Mutating an antibody Fv against a histidine phosphotransferase

The starting design was an antibody Fv that sat across a mostly helical face of its target, a histidine phosphotransferase from a Flavobacteriaceae bacterium. All structures and binding changes here were computed rather than measured, with outcomes taken from a prediction model's assessment of each mutant's interface.

Target sequence: MAYDLKQVEELADGDNEFKVTLVKAFVEEIPQDIQALEEAVNTKDHALTYQMAHKMKPNFMMFGRSDLMLLALSIEKRGKAEESFDEIAESFKELKAQTSLMIKAIVADFSF

Starting design: VH: EVQLVESGGGLIQPGGSLRLSCAASGLTLSDYYMHWVRQAPGKGLEWVSVLGPAGGTAYADSVKGRFTISRNNSKNTLYLQMNSLRAEDTAIYYCAREDNGALDSWGQGTLVTVSS VL: DIQMTQSPSSVSASVGDRVTITCRASQGIDKVLAWYQQKPGKAPQLLIYAADNLQSGVPPRFSGSGSGTDFTLTITSLQPEDFASYYCQQSYDMVSLTFGGGTKVEIK

The two are predicted to dock like this:
């Protein structure tokens, strides 16, 4: 599945307006985070790379994408360990692609 | 260094109310999913409640309708308002920060005893 | 709710022993599982996150493995300070965390 709202719905506790607010915030925030992470990777900034990858993980989890959370975790760990940007960039390319597909699905489903 | 310090526990009769506080330093509470977890004497760990960065809340079924999680951002303090207390609510109550899908920082806990 | 079944409930062991603790989830949770150590009268402390990632400051004799439903915590050479209770915990559902029942590791 491209995403899952079970956790968001629990946090909204039956308040559909609040649910839509949470979802809208996600689709506005994540593209900005991806852009910031991309800039960190392109400039080979290890510290900013792991900080941005770290920031993104809860949102992936909340939308049922534990696979993307784990992928972001791998980028974070490699950034913290100051590993090669060849491997970091490869993982980031996959993260960006999957995040784009997820955002498109949400935007379509909510008619944003 | 992250520190979480709980307070507000004590002895209370069934049906009573208490408010627990968790003062945080070294982190901004509103950036994290923050949890309350309890442990009855001699028993295991039981999740109680969560408050998310955007203000969403969730509760264990055993406390829904009786407990309320909240925070004061200017004081960087998390709260648990406990109403209609029962003997089975007797426990040490911990606040904890979630990071990496795990509770990576815990307070030392505050004891709540519900007894006649 | 995602039920976490932890075994054994206790184990009696000597310094230097290898100890293995298992945890089973009632549904797939990917690798979103943590392990905690708790000493008497103290708060729990995180050992392992995301099934197999060692928390900073945790000795390398601790290791975690597993994915899906079956998870293992291993202590490869038990030390005196490792006599404690251990808990697994899923946060695959971040708004309804659940813990295993715990394992008490005691000195033989």
């Amino acid at each position: 599945m491209a995403y899952d709202l079970k956790q968001v719905e629990e946090l909204a506790d039956g308040d559909n307006e609040f649910k839509v607010t949470l979802v809208k915030a996600f689709v506005e925030e994540i593209p900005q985070d991806i852009q910031a992470l991309e800039e960190a990777v392109n400039t080979k900034d290890h510290a900013l790379t792991y900080q941005m990858a770290h920031k993104m993980k809860p949102n992936f989890m909340m939308f049922g994408r534990s696979d993307l959370m784990l992928l972001a975790l791998s980028i974070e760990k490699r950034g913290k360990a100051e590993e090669s940007f060849d491997e970091i960039a490869e993982s980031f390319k996959e993260l960006k692609a999957q995040t784009s597909l997820m955002i498109k699905a949400i935007v379509a489903d909510f008619s944003f | 260094e992250v520190q979480l310090v709980e307070s507000g526990g004590g002895l209370i009769q069934p049906g009573g109310s208490l408010r627990l506080s968790c003062a945080a330093s070294g982190l901004t509470l509103s950036d994290y999913y923050m949890h309350w977890v309890r442990q009855a004497p001699g028993k295991g760990l039981e999740w109680v409640s969560v408050l998310g960065p955007a203000g969403g809340t969730a509760y264990a079924d055993s406390v829904k309708g009786r407990f309320t999680i909240s925070r004061n951002n200017s004081k960087n303090t998390l709260y648990l308002q406990m109403n209609s207390l029962r003997a089975e609510d007797t426990a040490i109550y911990y606040c904890a920060r979630e990071d990496n899908g795990a509770l990576d920082s815990w307070g030392q806990g505050t004891l709540v005893t519900v007894s006649s | 709710d995602i039920q976490m079944t932890q075994s054994p409930s206790s184990v009696s062991a000597s310094v230097g022993d290898r100890v293995t603790i298992t945890c089973r989830a009632s549904q797939g949770i990917d690798k979103v599982l943590a392990w905690y150590q708790q000493k008497p009268g103290k708060a729990p402390q995180l050992l392992i996150y995301a099934a197999d990632n060692l928390q900073s400051g945790v000795p390398p004799r601790f290791s975690g493995s597993g994915s899906g439903t079956d998870f293992t915590l291993t202590i490869t050479s038990l030390q005196p300070e490792d006599f404690a209770s251990y808990y697994c915990q899923q946060s695959y559902d971040m708004v309804s965390l659940t813990f295993g029942g715990g394992t008490k590791v005691e000195i033989k």

Numbering runs sequentially along each chain, and residues without a heavy-chain or light-chain label are the target's. Light-chain CDR-L3 lay over Gln7, Glu10, Leu11, Met61 and Met62, while CDR-L1 and the region around CDR-L2 followed Ser66, Leu70, Leu73 and Lys77. Heavy-chain Tyr33 rested on Pro58 and Met62, and heavy-chain Asn100 hydrogen-bonded to Lys57. Each mutant was compared with the parent sequence, meaning the best design up to that point.

1. Light-chain lysine 31, which leaned on Leu70 from CDR-L1, was changed to tyrosine. This form was predicted to grip the target far less tightly. No reliable bound arrangement emerged, perhaps because a rigid ring could not fit where the flexible lysine had lain.

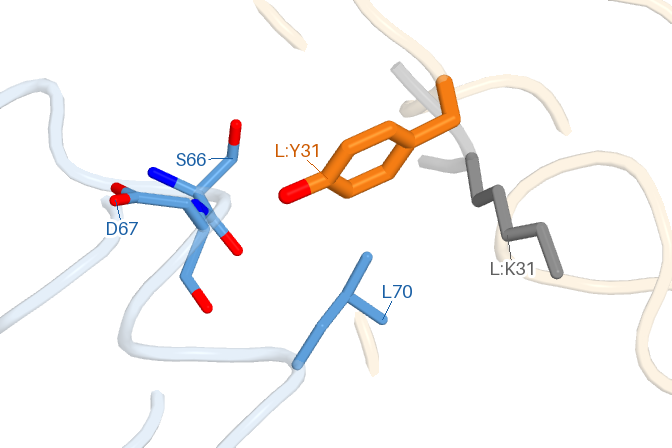
Light-chain lysine 31 to tyrosine near Ser66, Asp67 and Leu70, with the old side chain gray, the new one orange and target residues blue. The close-ups each come from a single predicted structure, whose polar contacts are dashed; the text follows the consensus of the predictions, so the two can differ.

2. Light-chain aspartate 30, hydrogen-bonded to Ser66, went to asparagine. Predicted affinity came out ahead, and this became the parent sequence. The amide kept the bond and added contact with Leu70. Removing a negative charge near Asp67 probably helped.

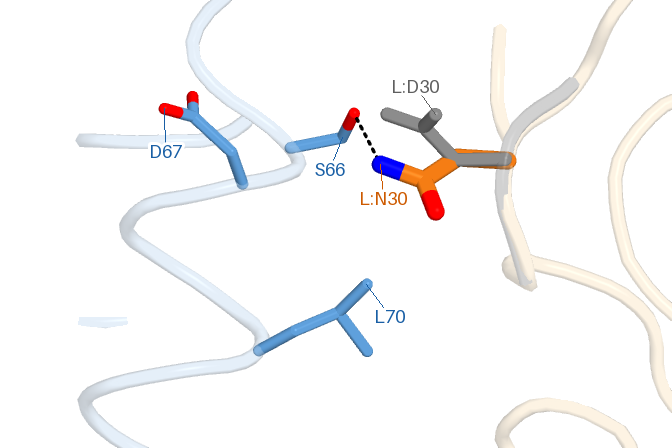
Light-chain aspartate 30 to asparagine, with Ser66, Asp67 and Leu70.

3. Light-chain tyrosine 49, a framework residue resting against Leu73, went to methionine. The mutation was expected to weaken binding and was dropped. Methionine still reached Leu73, so the contacts did not explain the loss.

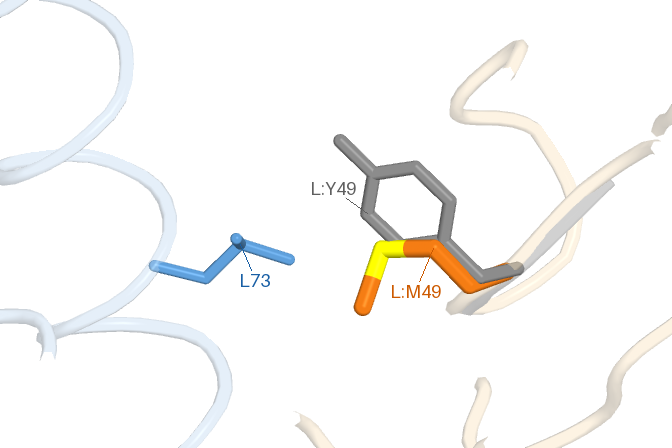
Light-chain tyrosine 49 to methionine, beside Leu73.

4. This mutant combined heavy-chain glycine 56 to leucine, light-chain asparagine 30 to arginine and light-chain aspartate 93 to lysine. The glycine, in CDR-H2, had grazed Leu11 and Phe18, the asparagine had met Ser66 and Leu70, and the aspartate, originally paired with Lys6, now only brushed Gln7. The mutant was predicted to bind far less tightly, with no dependable placement on the target. Any of these larger side chains could have crowded the interface.

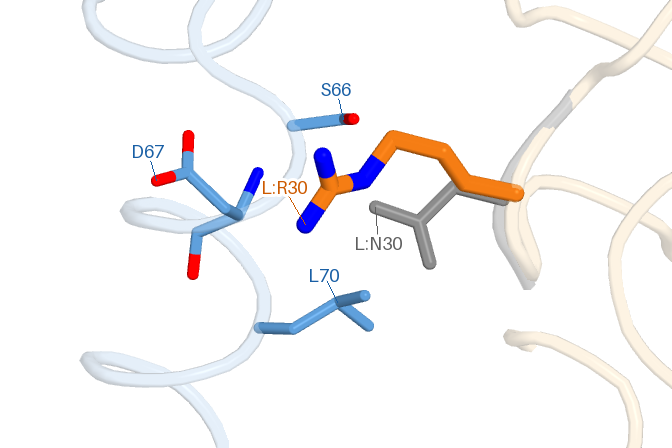
Light-chain asparagine 30 to arginine, overlaid on the parent's pose with Ser66, Asp67 and Leu70.

5. Heavy-chain tyrosine 33 to histidine came with heavy-chain glycine 56 to serine and light-chain aspartate 93 to glutamate. The tyrosine had covered Pro58 and Met62 from CDR-H1, while the other two made only glancing contacts. The modelled grip was far looser. The serine met Leu11 and Phe18 and the glutamate formed a salt bridge with Lys6, but the histidine hardly reached Pro58 or Met62. Lost hydrophobic cover was one plausible cause, and losing the glycine another.

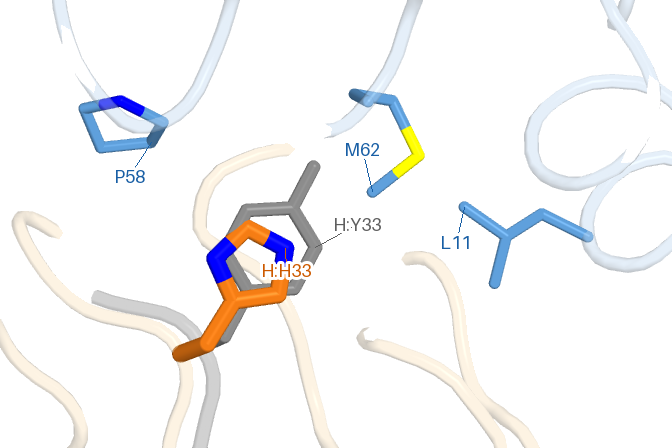
Heavy-chain tyrosine 33 to histidine, with Leu11, Pro58 and Met62.

6. Heavy-chain glycine 56, at the edge of Leu11 and Phe18, went to proline on its own. Computed affinity fell far behind the parent's, even though proline settled against both residues. The loop may have needed a backbone shape or a close approach that only glycine allowed.

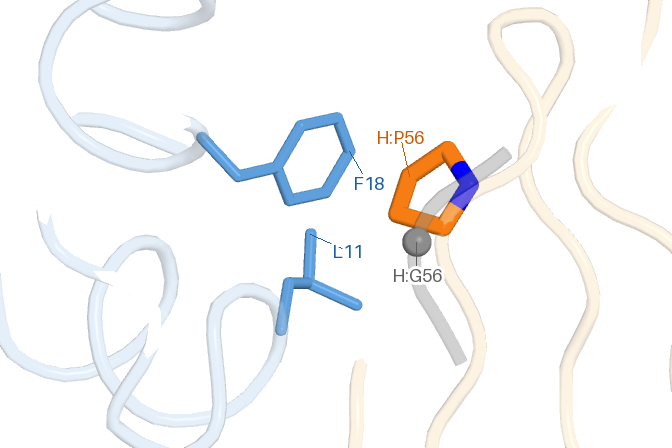
Heavy-chain glycine 56 to proline, beside Leu11 and Phe18.

7. Heavy-chain alanine 54 to lysine was joined by light-chain aspartate 93 to asparagine and light-chain valine 95 to threonine. The alanine had skimmed Phe18 and Leu22, the aspartate had brushed Gln7, and the valine had nestled against Gln7, Glu10 and Leu11. Together the mutations were expected to tighten binding, and all three entered the parent sequence. The lysine stretched across Leu22 and Ala25 to a salt bridge with Glu29, a good match for its greasy stem and charged tip. The threonine kept valine's contacts and added Met62, while the asparagine stayed peripheral. No mutation could be credited alone.

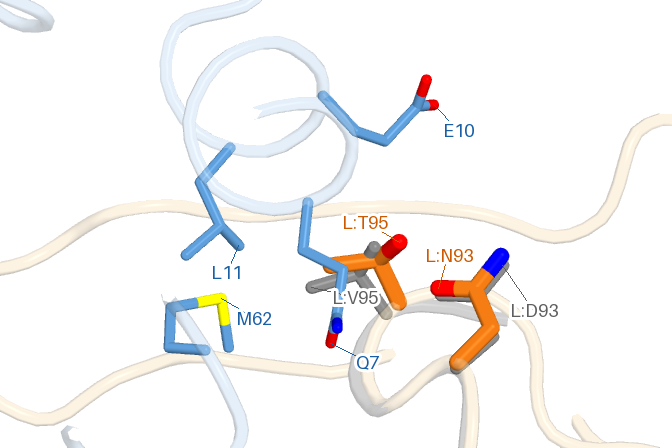
Light-chain valine 95 to threonine and aspartate 93 to asparagine, with Gln7, Glu10, Leu11 and Met62.

8. Heavy-chain glycine 101, in CDR-H3 and without a lasting target contact, went to methionine. This mutant was predicted to bind more tightly and became the parent sequence. The flexible, nonpolar side chain lay against Lys57, Pro58, Met61 and Met69, apparently filling unused space. Elsewhere, heavy-chain Thr57 gained a backbone-to-backbone hydrogen bond with Leu11, heavy-chain Lys64 a salt bridge with Asp13, and heavy-chain Asp99 a hydrogen bond to His54, although light-chain Thr95 left Met62.

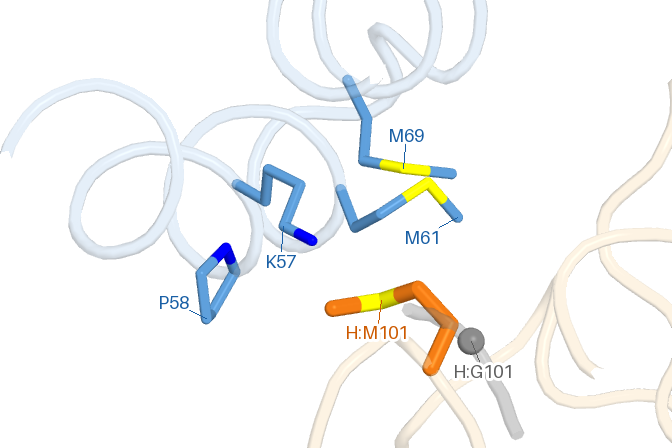
Heavy-chain glycine 101 to methionine, among Lys57, Pro58, Met61 and Met69.

9. Heavy-chain glycine 56, still just grazing Leu11 and Phe18, went to lysine. The predicted grip was far weaker. The new side chain touched Leu11, but heavy-chain Lys54 came off Leu22 and Ala25, and heavy-chain Thr57 lost its backbone bond. A side chain here seemed to unseat CDR-H2.

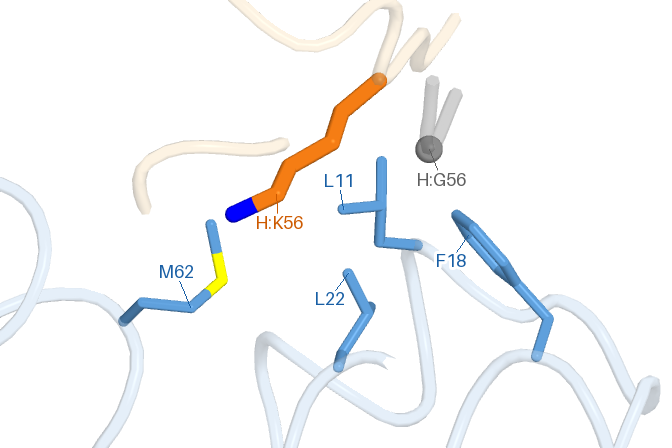
Heavy-chain glycine 56 to lysine, with Leu11, Phe18, Leu22 and Met62.

10. Heavy-chain glycine 55, in faint contact with Phe18, went to threonine. Predicted affinity came out about even, and the parent sequence was kept. Threonine touched Phe18 just as lightly, suggesting that this position had room for a small side chain but little use for it.

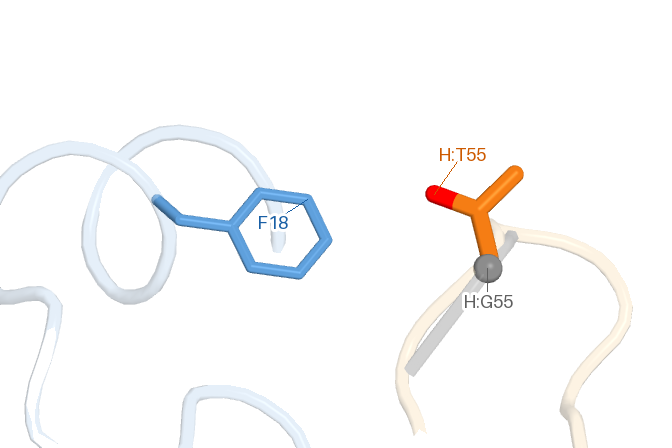
Heavy-chain glycine 55 to threonine, near Phe18.

11. Light-chain tyrosine 49, by now only brushing Leu73, went to leucine. The mutation was expected to make binding weaker. Leucine made no consistent target contact. Since methionine had also fallen short while touching Leu73, the aromatic ring may have mattered for supporting nearby binder loops.

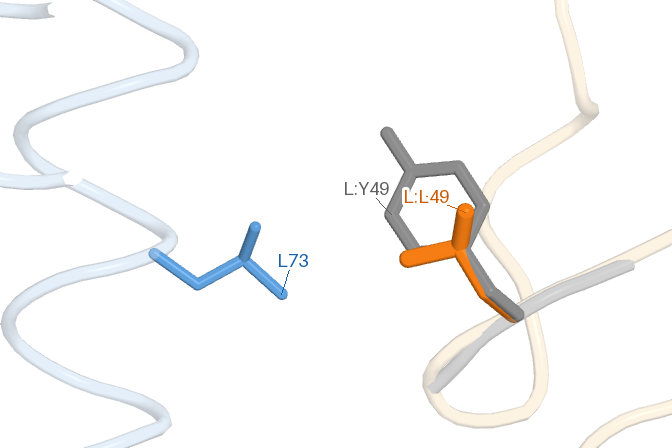
Light-chain tyrosine 49 to leucine, near Leu73.

12. This mutant carried heavy-chain glycine 55 to serine, heavy-chain threonine 57 to serine and light-chain tyrosine 92 to arginine. The glycine had skimmed Phe18, the threonine's backbone had bonded to Leu11, and the tyrosine had rested on Ser66 with its backbone bonded to Gln7. It was predicted to bind less tightly. Both serines preserved the old contacts. The arginine kept the Gln7 bond but turned to Gly64, bonding to its backbone, and light-chain Asn30 lay less snugly on Ser66. Thinner cover over Ser66 was a possible cause.

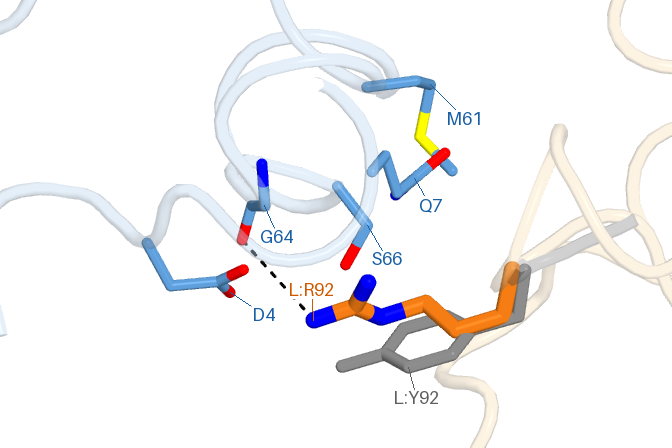
Light-chain tyrosine 92 to arginine, with Asp4, Gln7, Met61, Gly64 and Ser66.

13. Light-chain asparagine 30, bonded to Ser66 and lying against it and Leu70, went to proline. This form was modelled to hold the target less tightly. Proline, which cannot donate a hydrogen bond, scarcely reached either residue, and light-chain Lys31 also left Leu70. CDR-L1 had probably lost an anchor.

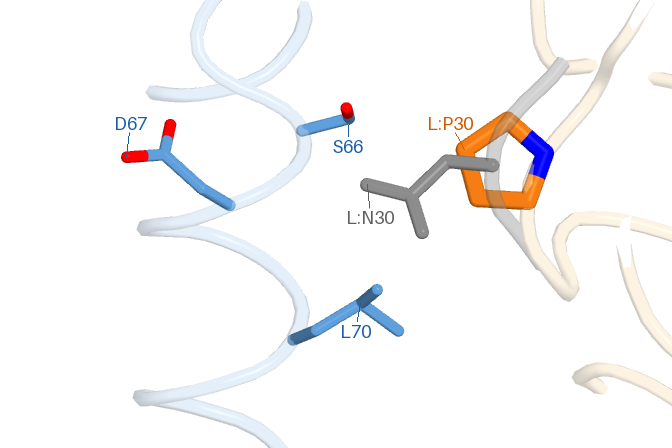
Light-chain asparagine 30 to proline, with Ser66, Asp67 and Leu70.

14. Heavy-chain lysine 54 to glutamate came with heavy-chain threonine 57 to serine and light-chain alanine 50 to glycine. The lysine had spanned Leu22, Ala25 and Glu29, the threonine had bonded to Leu11, and the alanine had grazed Leu73. Computed affinity came out far behind. The serine kept the backbone bond, the glycine lost touch with the target, and the glutamate retained only Leu22. Trading a salt bridge for likely repulsion from Glu29 was the simplest explanation, though it was not tested alone.

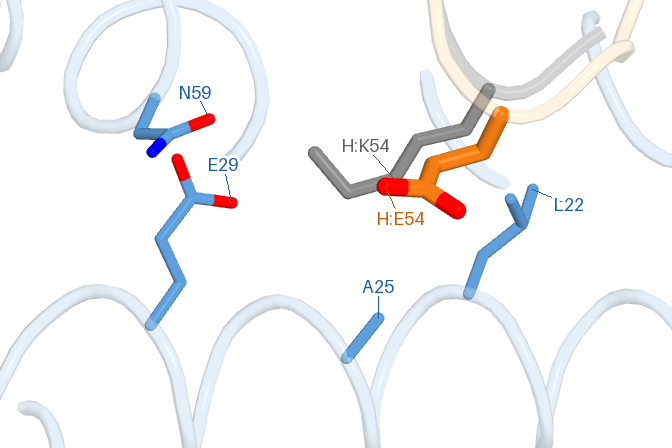
Heavy-chain lysine 54 to glutamate, with Leu22, Ala25, Glu29 and Asn59.

15. Heavy-chain leucine 29, a CDR-H1 residue with no stable target contact, went to valine. The mutation was expected to leave binding about the same and was not kept. Valine also stayed clear of the target, so the swap presumably left the interface undisturbed.

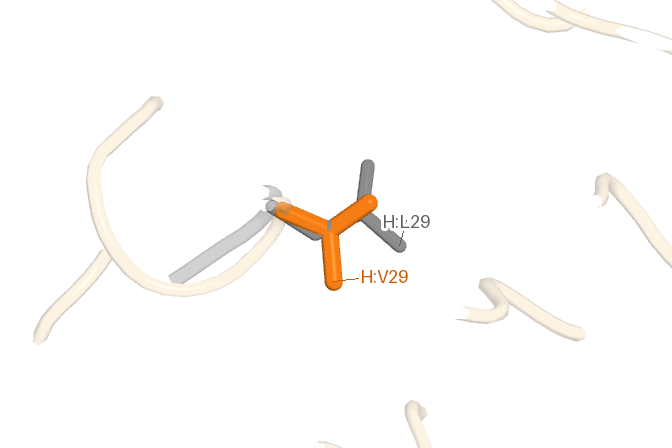
Heavy-chain leucine 29 to valine, with no target residue near enough to draw.

16. Three light-chain mutations came together: asparagine 53 to phenylalanine, tyrosine 92 to glutamate and threonine 95 to leucine. The asparagine had hydrogen-bonded to Lys77, the tyrosine had met Gln7 and Ser66, and the threonine had lain against Gln7, Glu10 and Leu11. The mutant was predicted to bind far less tightly. The phenylalanine lay on Leu73 and Lys77 without the hydrogen bond, the glutamate bonded to Ser66, and the leucine added Met62. However, heavy-chain Thr57 lost Leu11 and heavy-chain Met101 lost Lys57, so the local gains may have shifted the whole Fv.

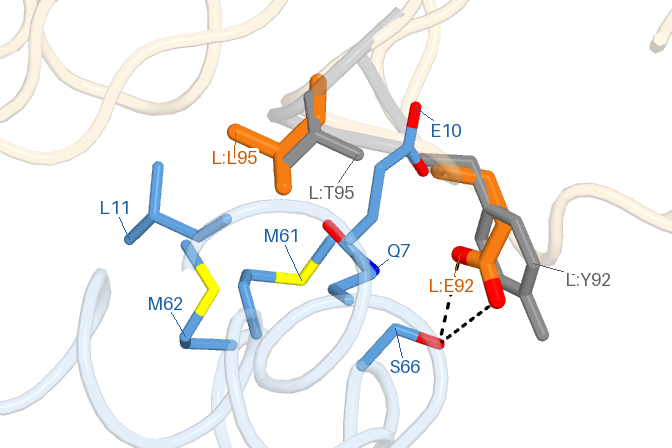
Light-chain threonine 95 to leucine and tyrosine 92 to glutamate, with Gln7, Glu10, Leu11, Met61, Met62 and Ser66.

17. Heavy-chain valine 50 to serine accompanied light-chain methionine 94 to leucine and light-chain threonine 95 to proline. The valine had brushed Leu11, the methionine had lain on Met61 and Met62 with its backbone bonded to Gln7, and the threonine had met Gln7, Glu10 and Leu11. The predicted grip was far looser, and no trustworthy complex was obtained. Branching and backbone stiffening might have distorted CDR-L3, but the heavy-chain mutation could also have contributed.

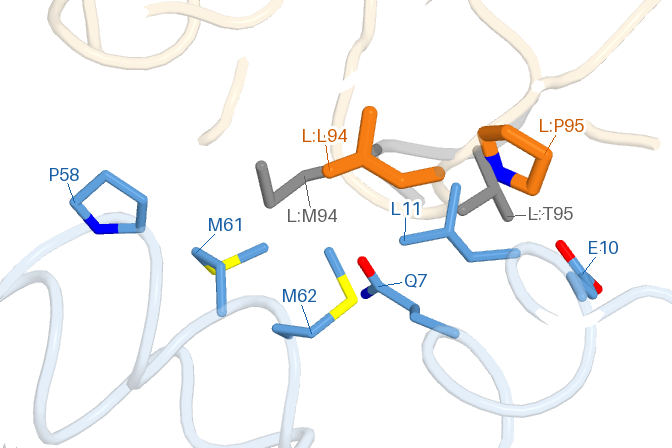
Light-chain methionine 94 to leucine and threonine 95 to proline, with Gln7, Glu10, Leu11, Pro58, Met61 and Met62.

18. Heavy-chain threonine 57 to leucine was combined with heavy-chain aspartate 99 to asparagine and light-chain tyrosine 49 to arginine. The threonine had bonded to Leu11, the aspartate to His54, and the tyrosine had grazed Leu73. Predicted affinity came out far behind, and the binding arrangement was too uncertain to interpret. Replacing that tyrosine had been costly before, but the blame could not be divided.

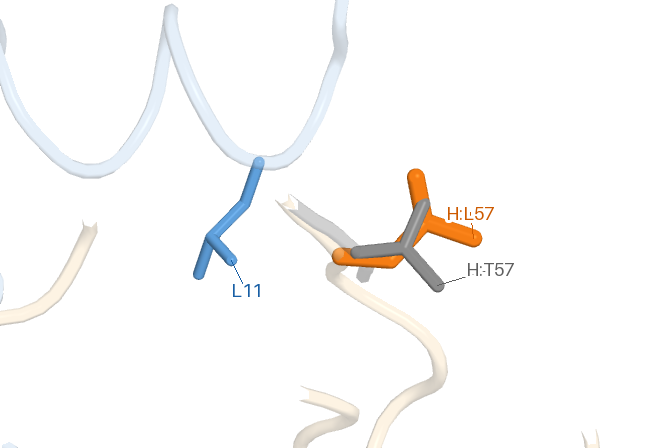
Heavy-chain threonine 57 to leucine, overlaid on the parent's pose beside Leu11.

The best design overall was mutant 8, with a confidently modelled interface and far better predicted binding than the start. It carried heavy-chain Lys54 and Met101, and light-chain Asn30, Asn93 and Thr95.

Final design: VH: EVQLVESGGGLIQPGGSLRLSCAASGLTLSDYYMHWVRQAPGKGLEWVSVLGPKGGTAYADSVKGRFTISRNNSKNTLYLQMNSLRAEDTAIYYCAREDNMALDSWGQGTLVTVSS VL: DIQMTQSPSSVSASVGDRVTITCRASQGINKVLAWYQQKPGKAPQLLIYAADNLQSGVPPRFSGSGSGTDFTLTITSLQPEDFASYYCQQSYNMTSLTFGGGTKVEIK

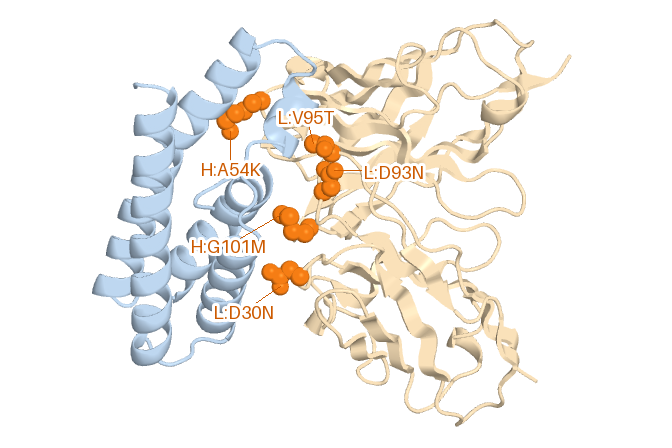
The final complex, with the target pale blue, the binder pale orange and side chains differing from the start as orange spheres.

The predictions favored nonpolar cover over the target's Pro58, Met61, Met62 and Met69, supplied by heavy-chain Met101 and Tyr33 and light-chain Met94 and Val32. Around that patch, they favored a neutral hydrogen-bonding residue at light-chain 30 for Ser66, with light-chain Lys31 along Leu70. The best design also offered Glu29 a long, positive side chain at heavy-chain 54 and fitted a compact one at light-chain 95 against Leu11, though neither was tested alone. Hydrogen bonds from heavy-chain Thr57, Asp99 and Asn100 and light-chain Asn53, Tyr92 and Met94 completed the interface, along with heavy-chain Lys64's salt bridge.

The predictions argued against replacing heavy-chain Gly56 or light-chain Tyr49, against proline at light-chain 30 or tyrosine at light-chain 31, and, less certainly, against a negative charge facing Glu29. They favored added contact only where the existing contacts could largely stay in place.